# Reshaping a nanobody against UPF0235 protein A3K68_02990

The target is A3K68_02990, a UPF0235 family protein from Euryarchaeota. Its site centres on strand residues Val70 to Ser74, alongside a patch formed by Val9, His12, Val14 and Val84, with helix residues Asn52 and Val56 and several arginines nearby.

Target sequence: MAGPIVREVEGHLVLEVVVAPGAARTEVRGEDPWRRALRIRVAAPARAGEANAELVRFLAERLRVPPSSVRIVSGARSNRKRVVLLDVPRDAVERALGTWRT

Starting nanobody: QVQLVESGGGLVQPGGSLRLSCAASGFTFDISNFAWFRQAPGKEREGVSWLEPFEGRTTYVDSVKDRFTISRHNANNTVYLQMNMLKPEDTAIYYCAASDSYFGGGIRENVQYWGQGTQVTVSS

Modelled complex:
Amino acid sequence: MAGPIVREVEGHLVLEVVVAPGAARTEVRGEDPWRRALRIRVAAPARAGEANAELVRFLAERLRVPPSSVRIVSGARSNRKRVVLLDVPRDAVERALGTWRT
Amino acid sequence: QVQLVESGGGLVQPGGSLRLSCAASGFTFDISNFAWFRQAPGKEREGVSWLEPFEGRTTYVDSVKDRFTISRHNANNTVYLQMNMLKPEDTAIYYCAASDSYFGGGIRENVQYWGQGTQVTVSS
Repeated sequence: MAGPIVREVEGHLVLEVVVAPGAARTEVRGEDPWRRALRIRVAAPARAGEANAELVRFLAERLRVPPSSVRIVSGARSNRKRVVLLDVPRDAVERALGTWRT
Repeated sequence: QVQLVESGGGLVQPGGSLRLSCAASGFTFDISNFAWFRQAPGKEREGVSWLEPFEGRTTYVDSVKDRFTISRHNANNTVYLQMNMLKPEDTAIYYCAASDSYFGGGIRENVQYWGQGTQVTVSS
């Protein structure tokens, strides 16, 4: 059984994501257990800012929170991003982003 | 409201050191991205160093690598830039910058908040 999708870091819920740009649609593609990250394809080009904007839109929609509750705080040097999630319970995140397991 | 207040600038001889401070208030310090930018006379404002939250990944432009160190102290909500082995070409107004989202190395259009700047002058 894979571990939790989110973890608590310094009192904040943190989601690790490996992003693949250029997809036809934005979707969760499972997890990367080696890096403890959720794999997400985004329907946006690899251009700076566009993939991040689509990731924020997608996560906000799936978690039913405003986009300001989804903050990408790390990710300049890789397709790996660290996202802080505000004002959403851990269990809601696990349910919303873990549907690929079923 | 978010405020960033820089201090520690001044006149220093080549080879000298300065430590810049950026006192931050009005937002969640421990999850924010911070950066230092600088603007030399007649030049565009450019990124110098930036600091990601949590594990503290730091990034530097090549011209300051191994001479400058960015850091933060959560107890005081303060970001620092330690500048060693200063050169005349380091002369600039230095700006503290912050965003509650990642704003990628040196891209000033992604900066959400700016300080007012502190002058650093490196001269004989």

Numbering is sequential along each chain, with no antibody scheme, and every substitution is in the binder. All structures and effects on binding here are computed, not measured.

## Round 1: phenylalanine in place of Ile31, tyrosine in place of Glu55

How do aromatic rings fare in CDR1 and CDR2?

Result: The pair underperforms the starting design in silico, with no reliable pose. Ile31 originally nestles against the target's His12, Val84 and Leu86, while Glu55 forms a salt bridge with its Arg82. Crowding or lost charge could be responsible.

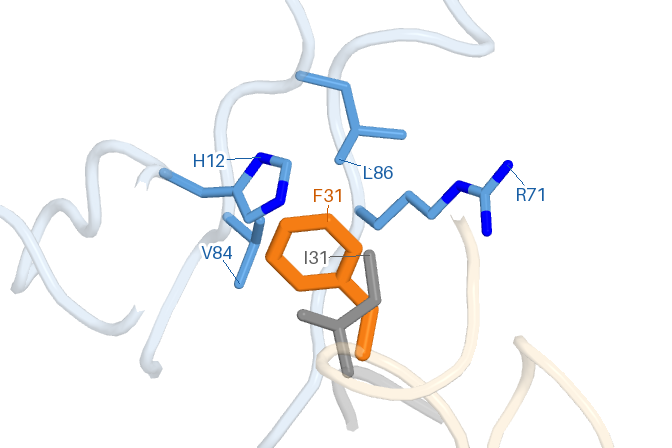
Phenylalanine in place of Ile31 near target His12, Val84 and Leu86, with the old side chain gray, the new orange and the target blue. These views use one predicted model apiece and draw its polar contacts as dashes; the text goes by what most predictions agree on, which may be fewer bonds.

## Round 2: leucine in place of Ile31

What does an isomer do here?

Result: Predicted affinity decreases, and the placement is uncertain. Leucine branches farther from the backbone than isoleucine, so shape seems to matter beside the target's His12 and Val84.

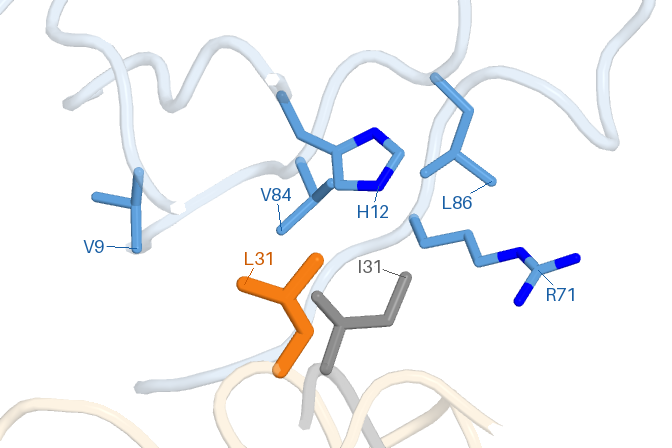
Leucine in place of Ile31 near target His12, Val84 and Leu86.

## Round 3: lysine in place of Asp30, tyrosine in place of Phe54, asparagine in place of Asp100

What follows from changing all three CDRs?

Result: The variant underperforms in silico and finds no dependable pose. Lysine could relieve Asp30's repulsion from the target's Glu10, but asparagine cannot keep Asp100's salt bridge to target Arg71, and Phe54's broad contact changes too. No single cause stands out.

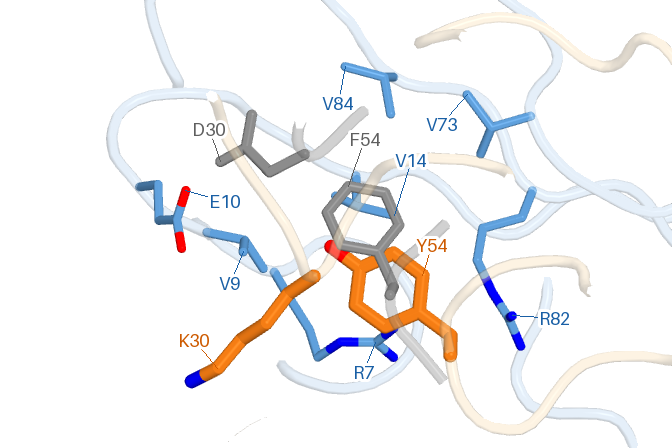
Tyrosine in place of Phe54 and lysine in place of Asp30 near target Val9, Glu10 and Val14.

## Round 4: tyrosine in place of Glu52

How does a ring compare with this CDR2 acid?

Result: Predicted affinity drops, without a trustworthy pose. Glu52 rests against the target's Ser74 and hydrogen-bonds to it, an arrangement a rigid ring may struggle to reproduce.

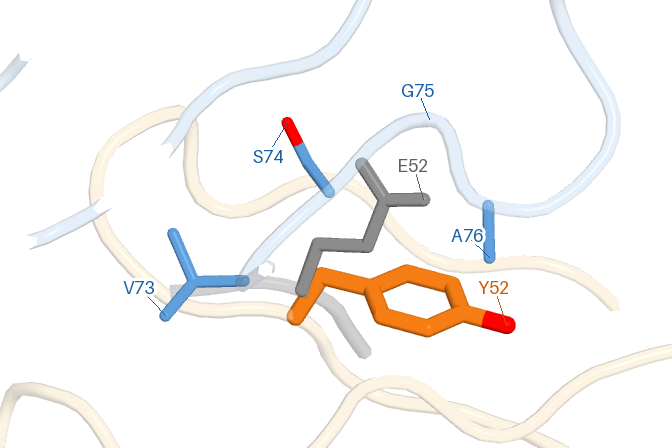
Tyrosine in place of Glu52 near target Val73 and Ser74.

## Round 5: tyrosine in place of Phe54

What does one hydroxyl do alone?

Result: It underperforms in silico, leaving the pose unresolved. Phe54 lies against the target's Val9, Glu10, His12, Val14, Val73, Arg82 and Val84. This valine-rich patch probably prefers a fully nonpolar ring.

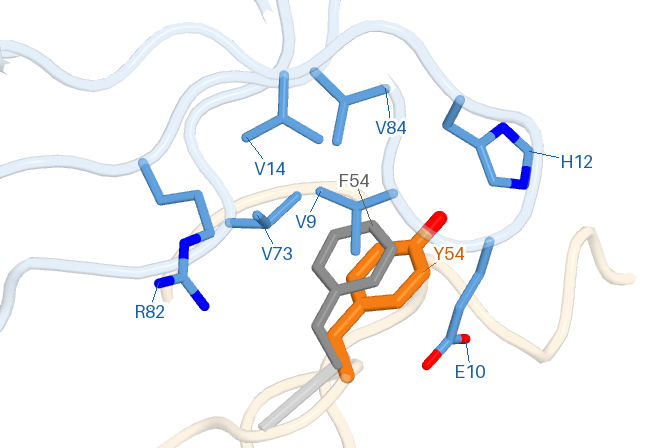
Tyrosine in place of Phe54, overlaid on the earlier pose near target Val9, Val14 and Val84.

## Round 6: leucine in place of Ser101, arginine in place of Tyr102

How does CDR3 respond to this pair?

Result: Predicted affinity decreases, and no convincing pose emerges. Ser101 only grazes the target, but Tyr102 pairs backbone to backbone with target Ile72 and leans on Ala76. Either substitution might disturb that pairing.

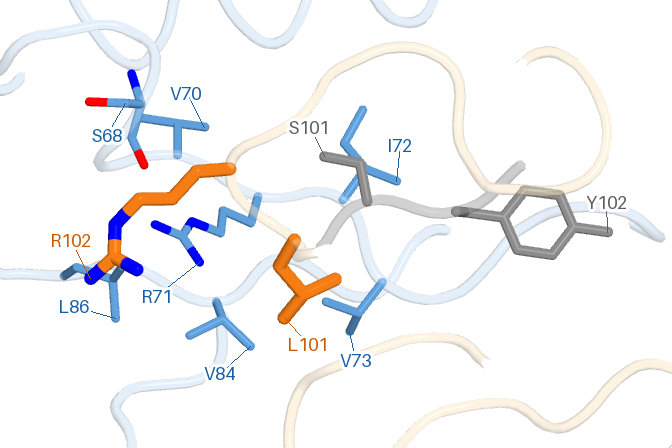
Arginine in place of Tyr102 and leucine in place of Ser101, overlaid on the earlier pose near target Arg71 and Ile72.

## Round 7: asparagine in place of Phe103

What happens with a smaller, polar residue in CDR3?

Result: This outperforms the starting design in silico and becomes the best design so far. Phe103 has no consistent contact, whereas Asn103 sits against the target's Val56. Neighbouring Tyr102 gains a backbone hydrogen bond with target Asn52 and packing against Ile72, suggesting the loop settles closer.

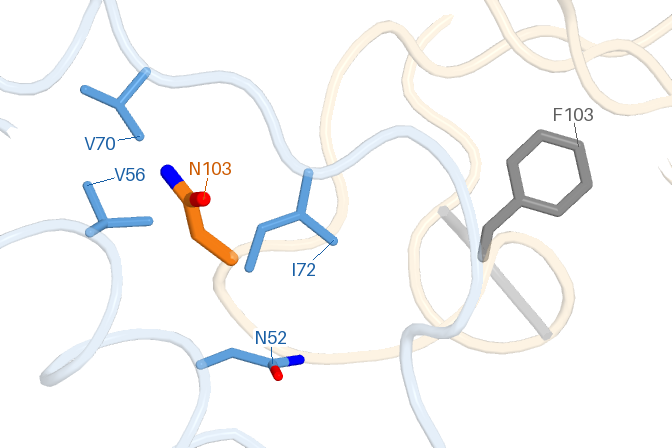
Asparagine in place of Phe103 near target Asn52 and Val56, with the old binder overlaid on the new pose.

## Round 8: tyrosine in place of Phe54, serine in place of Asp100, phenylalanine in place of Tyr102

What does rearranging hydroxyls do?

Result: Predicted affinity falls below that of the best design so far. Tyr54 gains a backbone hydrogen bond with the target's Arg82 but loses its Glu10, His12 and Val73. Ser100 offers target Arg71 only a hydrogen bond, and Phe102 loses target Ser74. Any of these could contribute.

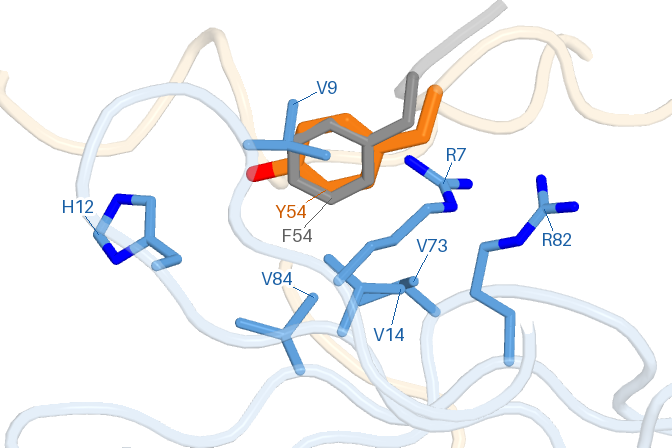
Tyrosine in place of Phe54 near target Val9, Val14, Arg82 and Val84.

## Round 9: serine in place of Asp30, asparagine in place of Asp100, methionine in place of Ser101

How does the binder fare with fewer acids?

Result: The trio underperforms in silico. Ser30 hydrogen-bonds to the target's His12, but Asn100 and Met101 merely brush its Arg71. The missing salt bridge is a plausible cause, though Ile31 also loses target Leu86 and Tyr102 its bond with target Asn52.

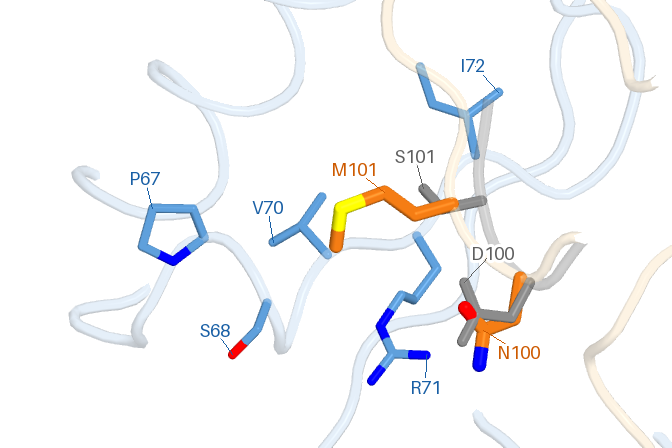
Methionine in place of Ser101 and asparagine in place of Asp100 near target Arg71 and Ile72.

## Round 10: glutamate in place of Asp100, leucine in place of Ile107

Do conservative CDR3 substitutions matter?

Result: Predicted affinity increases, and both are carried forward. Glu100 keeps the salt bridge to the target's Arg71, while Leu107 skims its Ala76, where isoleucine has no stable contact. Glutamate's extra reach may help, but neither substitution is tested alone.

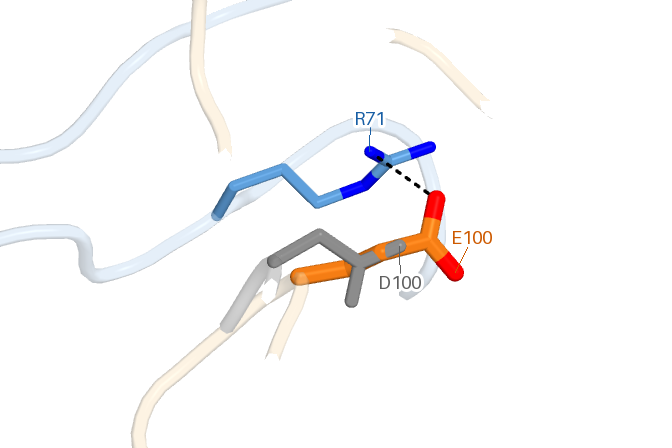
Glutamate in place of Asp100 near target Arg71.

## Round 11: serine in place of Asp30, valine in place of Ile31, aspartate in place of Glu55

What do shorter side chains bring?

Result: They underperform the best design so far in silico. Ser30 bonds to the target's His12, and Val31 keeps His12 and Val84 but loses Leu86. Glu55 has no lasting contact by now, and Asp55 only grazes target Arg82. These shifts do not clearly explain the outcome.

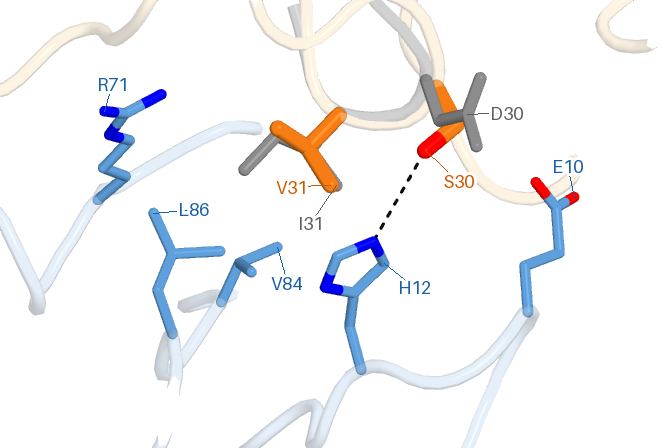
Valine in place of Ile31 and serine in place of Asp30 near target His12, Val84 and Leu86.

## Round 12: leucine in place of Pro53, isoleucine in place of Ser101

How does added hydrophobic bulk fare along the strand?

Result: Predicted affinity decreases sharply, with no credible pose. Pro53 rests on the target's Val73, and Ser101 now touches its Arg71 and hydrogen-bonds to its Ile72 backbone. Losing proline's rigidity or serine's compactness could unsettle the loops.

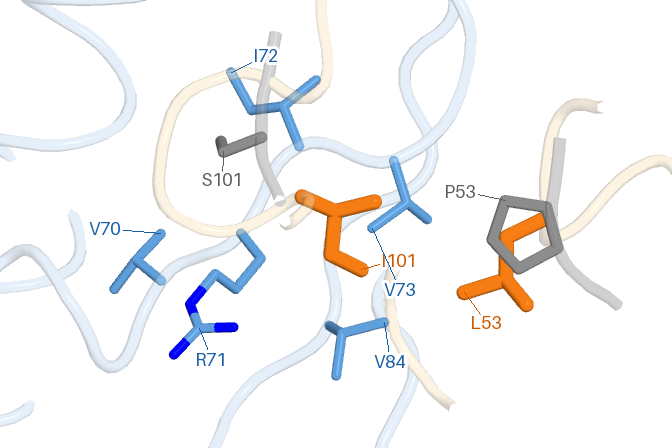
Isoleucine in place of Ser101 and leucine in place of Pro53, overlaid on the earlier pose near target Arg71, Ile72 and Val73.

## Round 13: phenylalanine in place of Tyr102

Does this hydroxyl matter?

Result: Predicted affinity is essentially unchanged, and tyrosine stays. Phenylalanine keeps the backbone pairing with the target's Ile72 and the packing on its Ile72, Val73, Ser74 and Ala76, adding a backbone bond with its Asn52. The hydroxyl appears dispensable.

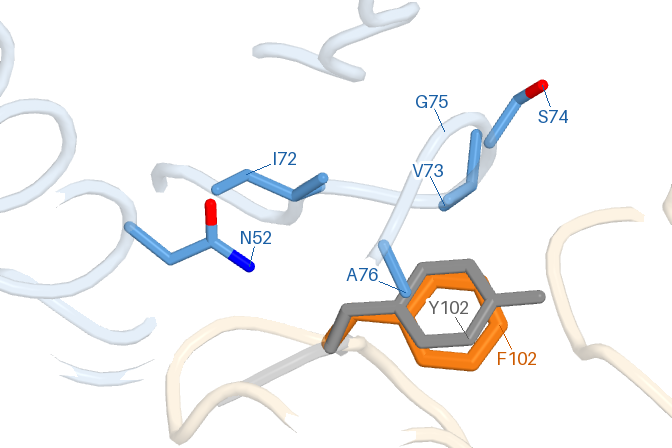
Phenylalanine in place of Tyr102 near target Asn52, Ile72 and Ala76.

## Round 14: valine in place of Ile31, valine in place of Asn33, aspartate in place of Glu55

What do two valines and a shorter acid do together?

Result: The combination outperforms in silico and becomes the best design so far. Val33 trades a hydrogen bond to the target's Val73 backbone for packing against that residue, while Phe54 loses Val73 and Val31 loses target Leu86. Asp55 forms a salt bridge with target Arg82, as does binder Glu109 with target Arg77. Round 11 shares two substitutions, which points toward Val33, but it also changes Asp30, so credit remains uncertain.

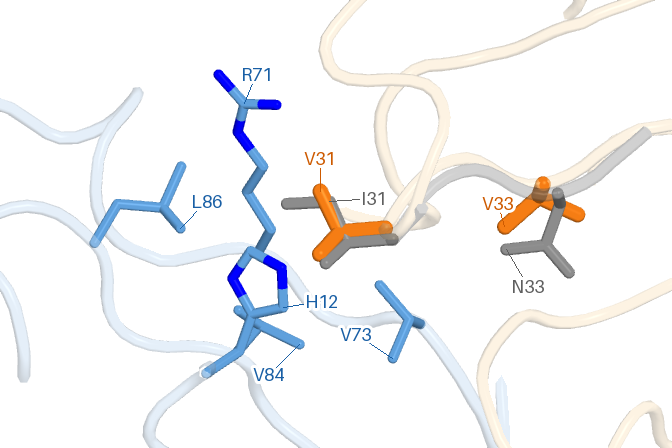
Valine in place of both Ile31 and Asn33 near target His12, Val73 and Val84.

## Round 15: tryptophan in place of Tyr102

How does a larger ring compare?

Result: It underperforms in silico by a wide margin. Trp102 still pairs with the target's Ile72 but loses its Asn52, Val73 and Ser74. Although Ser101 regains its bond to Ile72, Asn103 loses target Val56 and its hydrogen bonds to the Val70 and Ile72 backbone. The bulkier ring probably displaces the loop.

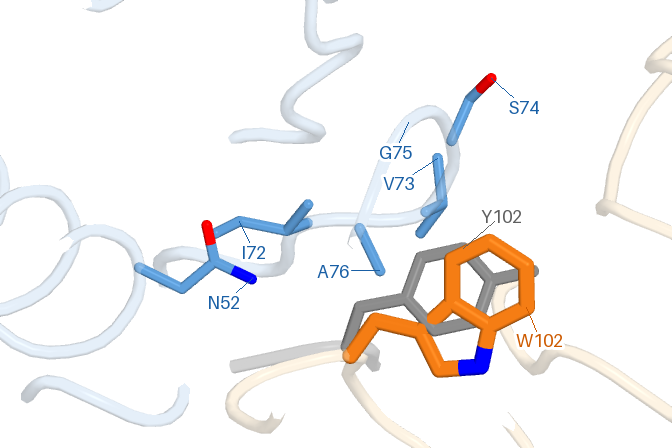
Tryptophan in place of Tyr102 near target Asn52, Ile72 and Ser74.

## Round 16: isoleucine in place of Thr28, asparagine in place of Glu100, phenylalanine in place of Tyr102

What does reducing polarity do?

Result: Predicted affinity falls steeply. Asn100 still touches the target's Arg71, but without a salt bridge. Ile28 makes only glancing contacts, and Asp30 sits near the like-charged target Glu10. Phe102 keeps its contacts and is neutral in round 13, making the lost charge the likeliest, though unproven, cause.

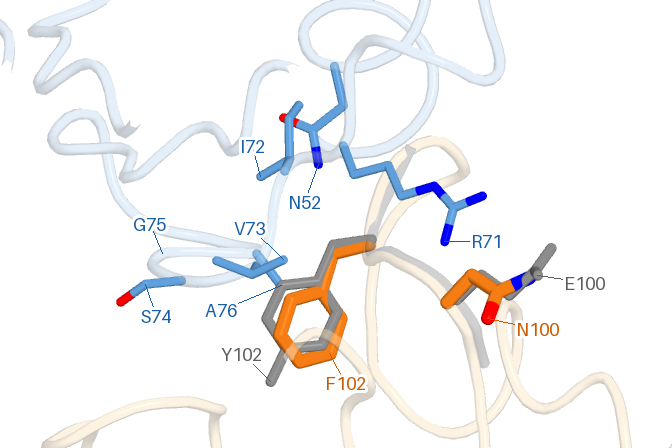
Phenylalanine in place of Tyr102 and asparagine in place of Glu100 near target Arg71 and Ile72.

## Round 17: aspartate in place of Pro53, serine in place of Asn103, alanine in place of Gly104

How do these small residues fare?

Result: The variant badly underperforms in silico, with no reliable placement. It removes Pro53's nonpolar contact with the target's Val73, the Asn103 amide beside the target strand, and glycine's flexibility near target Gly49. Their effects cannot be separated.

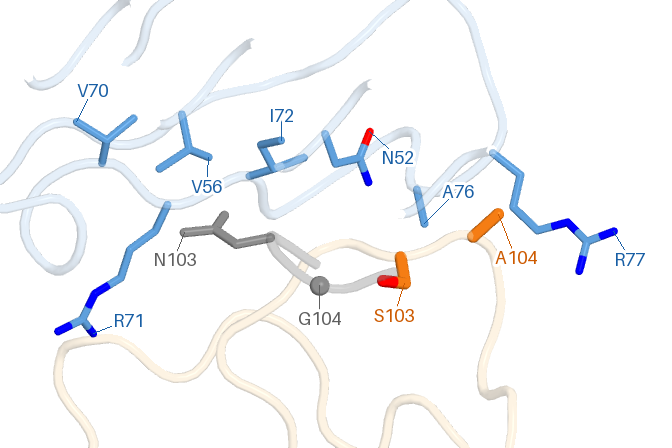
Serine in place of Asn103 and alanine in place of Gly104, overlaid on the earlier pose near target Val56, Val70 and Ile72.

## The final design

The best design overall comes from round 14 and carries Val31, Val33, Asp55, Glu100, Asn103 and Leu107. It far outperforms the start in silico, with a confidently modelled interface.

Final nanobody: QVQLVESGGGLVQPGGSLRLSCAASGFTFDVSVFAWFRQAPGKEREGVSWLEPFDGRTTYVDSVKDRFTISRHNANNTVYLQMNMLKPEDTAIYYCAASESYNGGGLRENVQYWGQGTQVTVSS

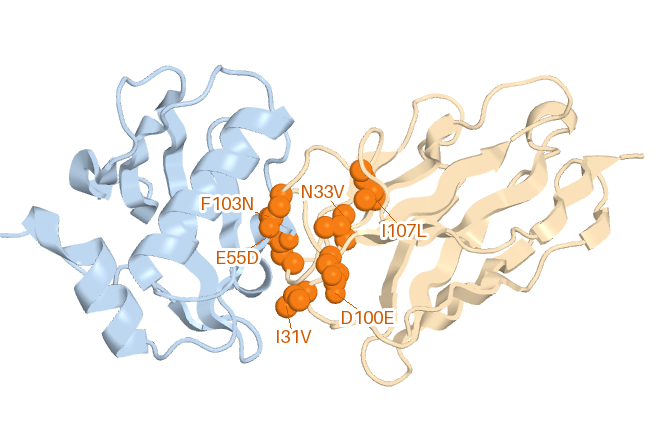
The final complex, target pale blue and binder pale orange, with side chains that differ from the start as orange spheres.

## What this target wants

The predictions favor a CDR3 that follows the target's strand. Binder position 102 needs a tyrosine- or phenylalanine-sized ring, with its backbone paired to target Ile72, and Asn103 adds hydrogen bonds to the strand and packing on target Val56.

They also favor acids facing the target's arginines: Glu100 at Arg71, Asp55 at Arg82 and Glu109 at Arg77. Binder Phe54 covers the valine-rich patch, Val33 and Pro53 meet target Val73, and Glu52 bonds to target Ser74. Position 31 suits a beta-branched isoleucine or valine.

In the binder, avoid leucine at 31, tyrosine at 52 or 54, and tryptophan at 102. Neutralizing position 100, enlarging Ser101 and replacing Pro53 also accompany lower predicted affinity, though only in combination with other substitutions.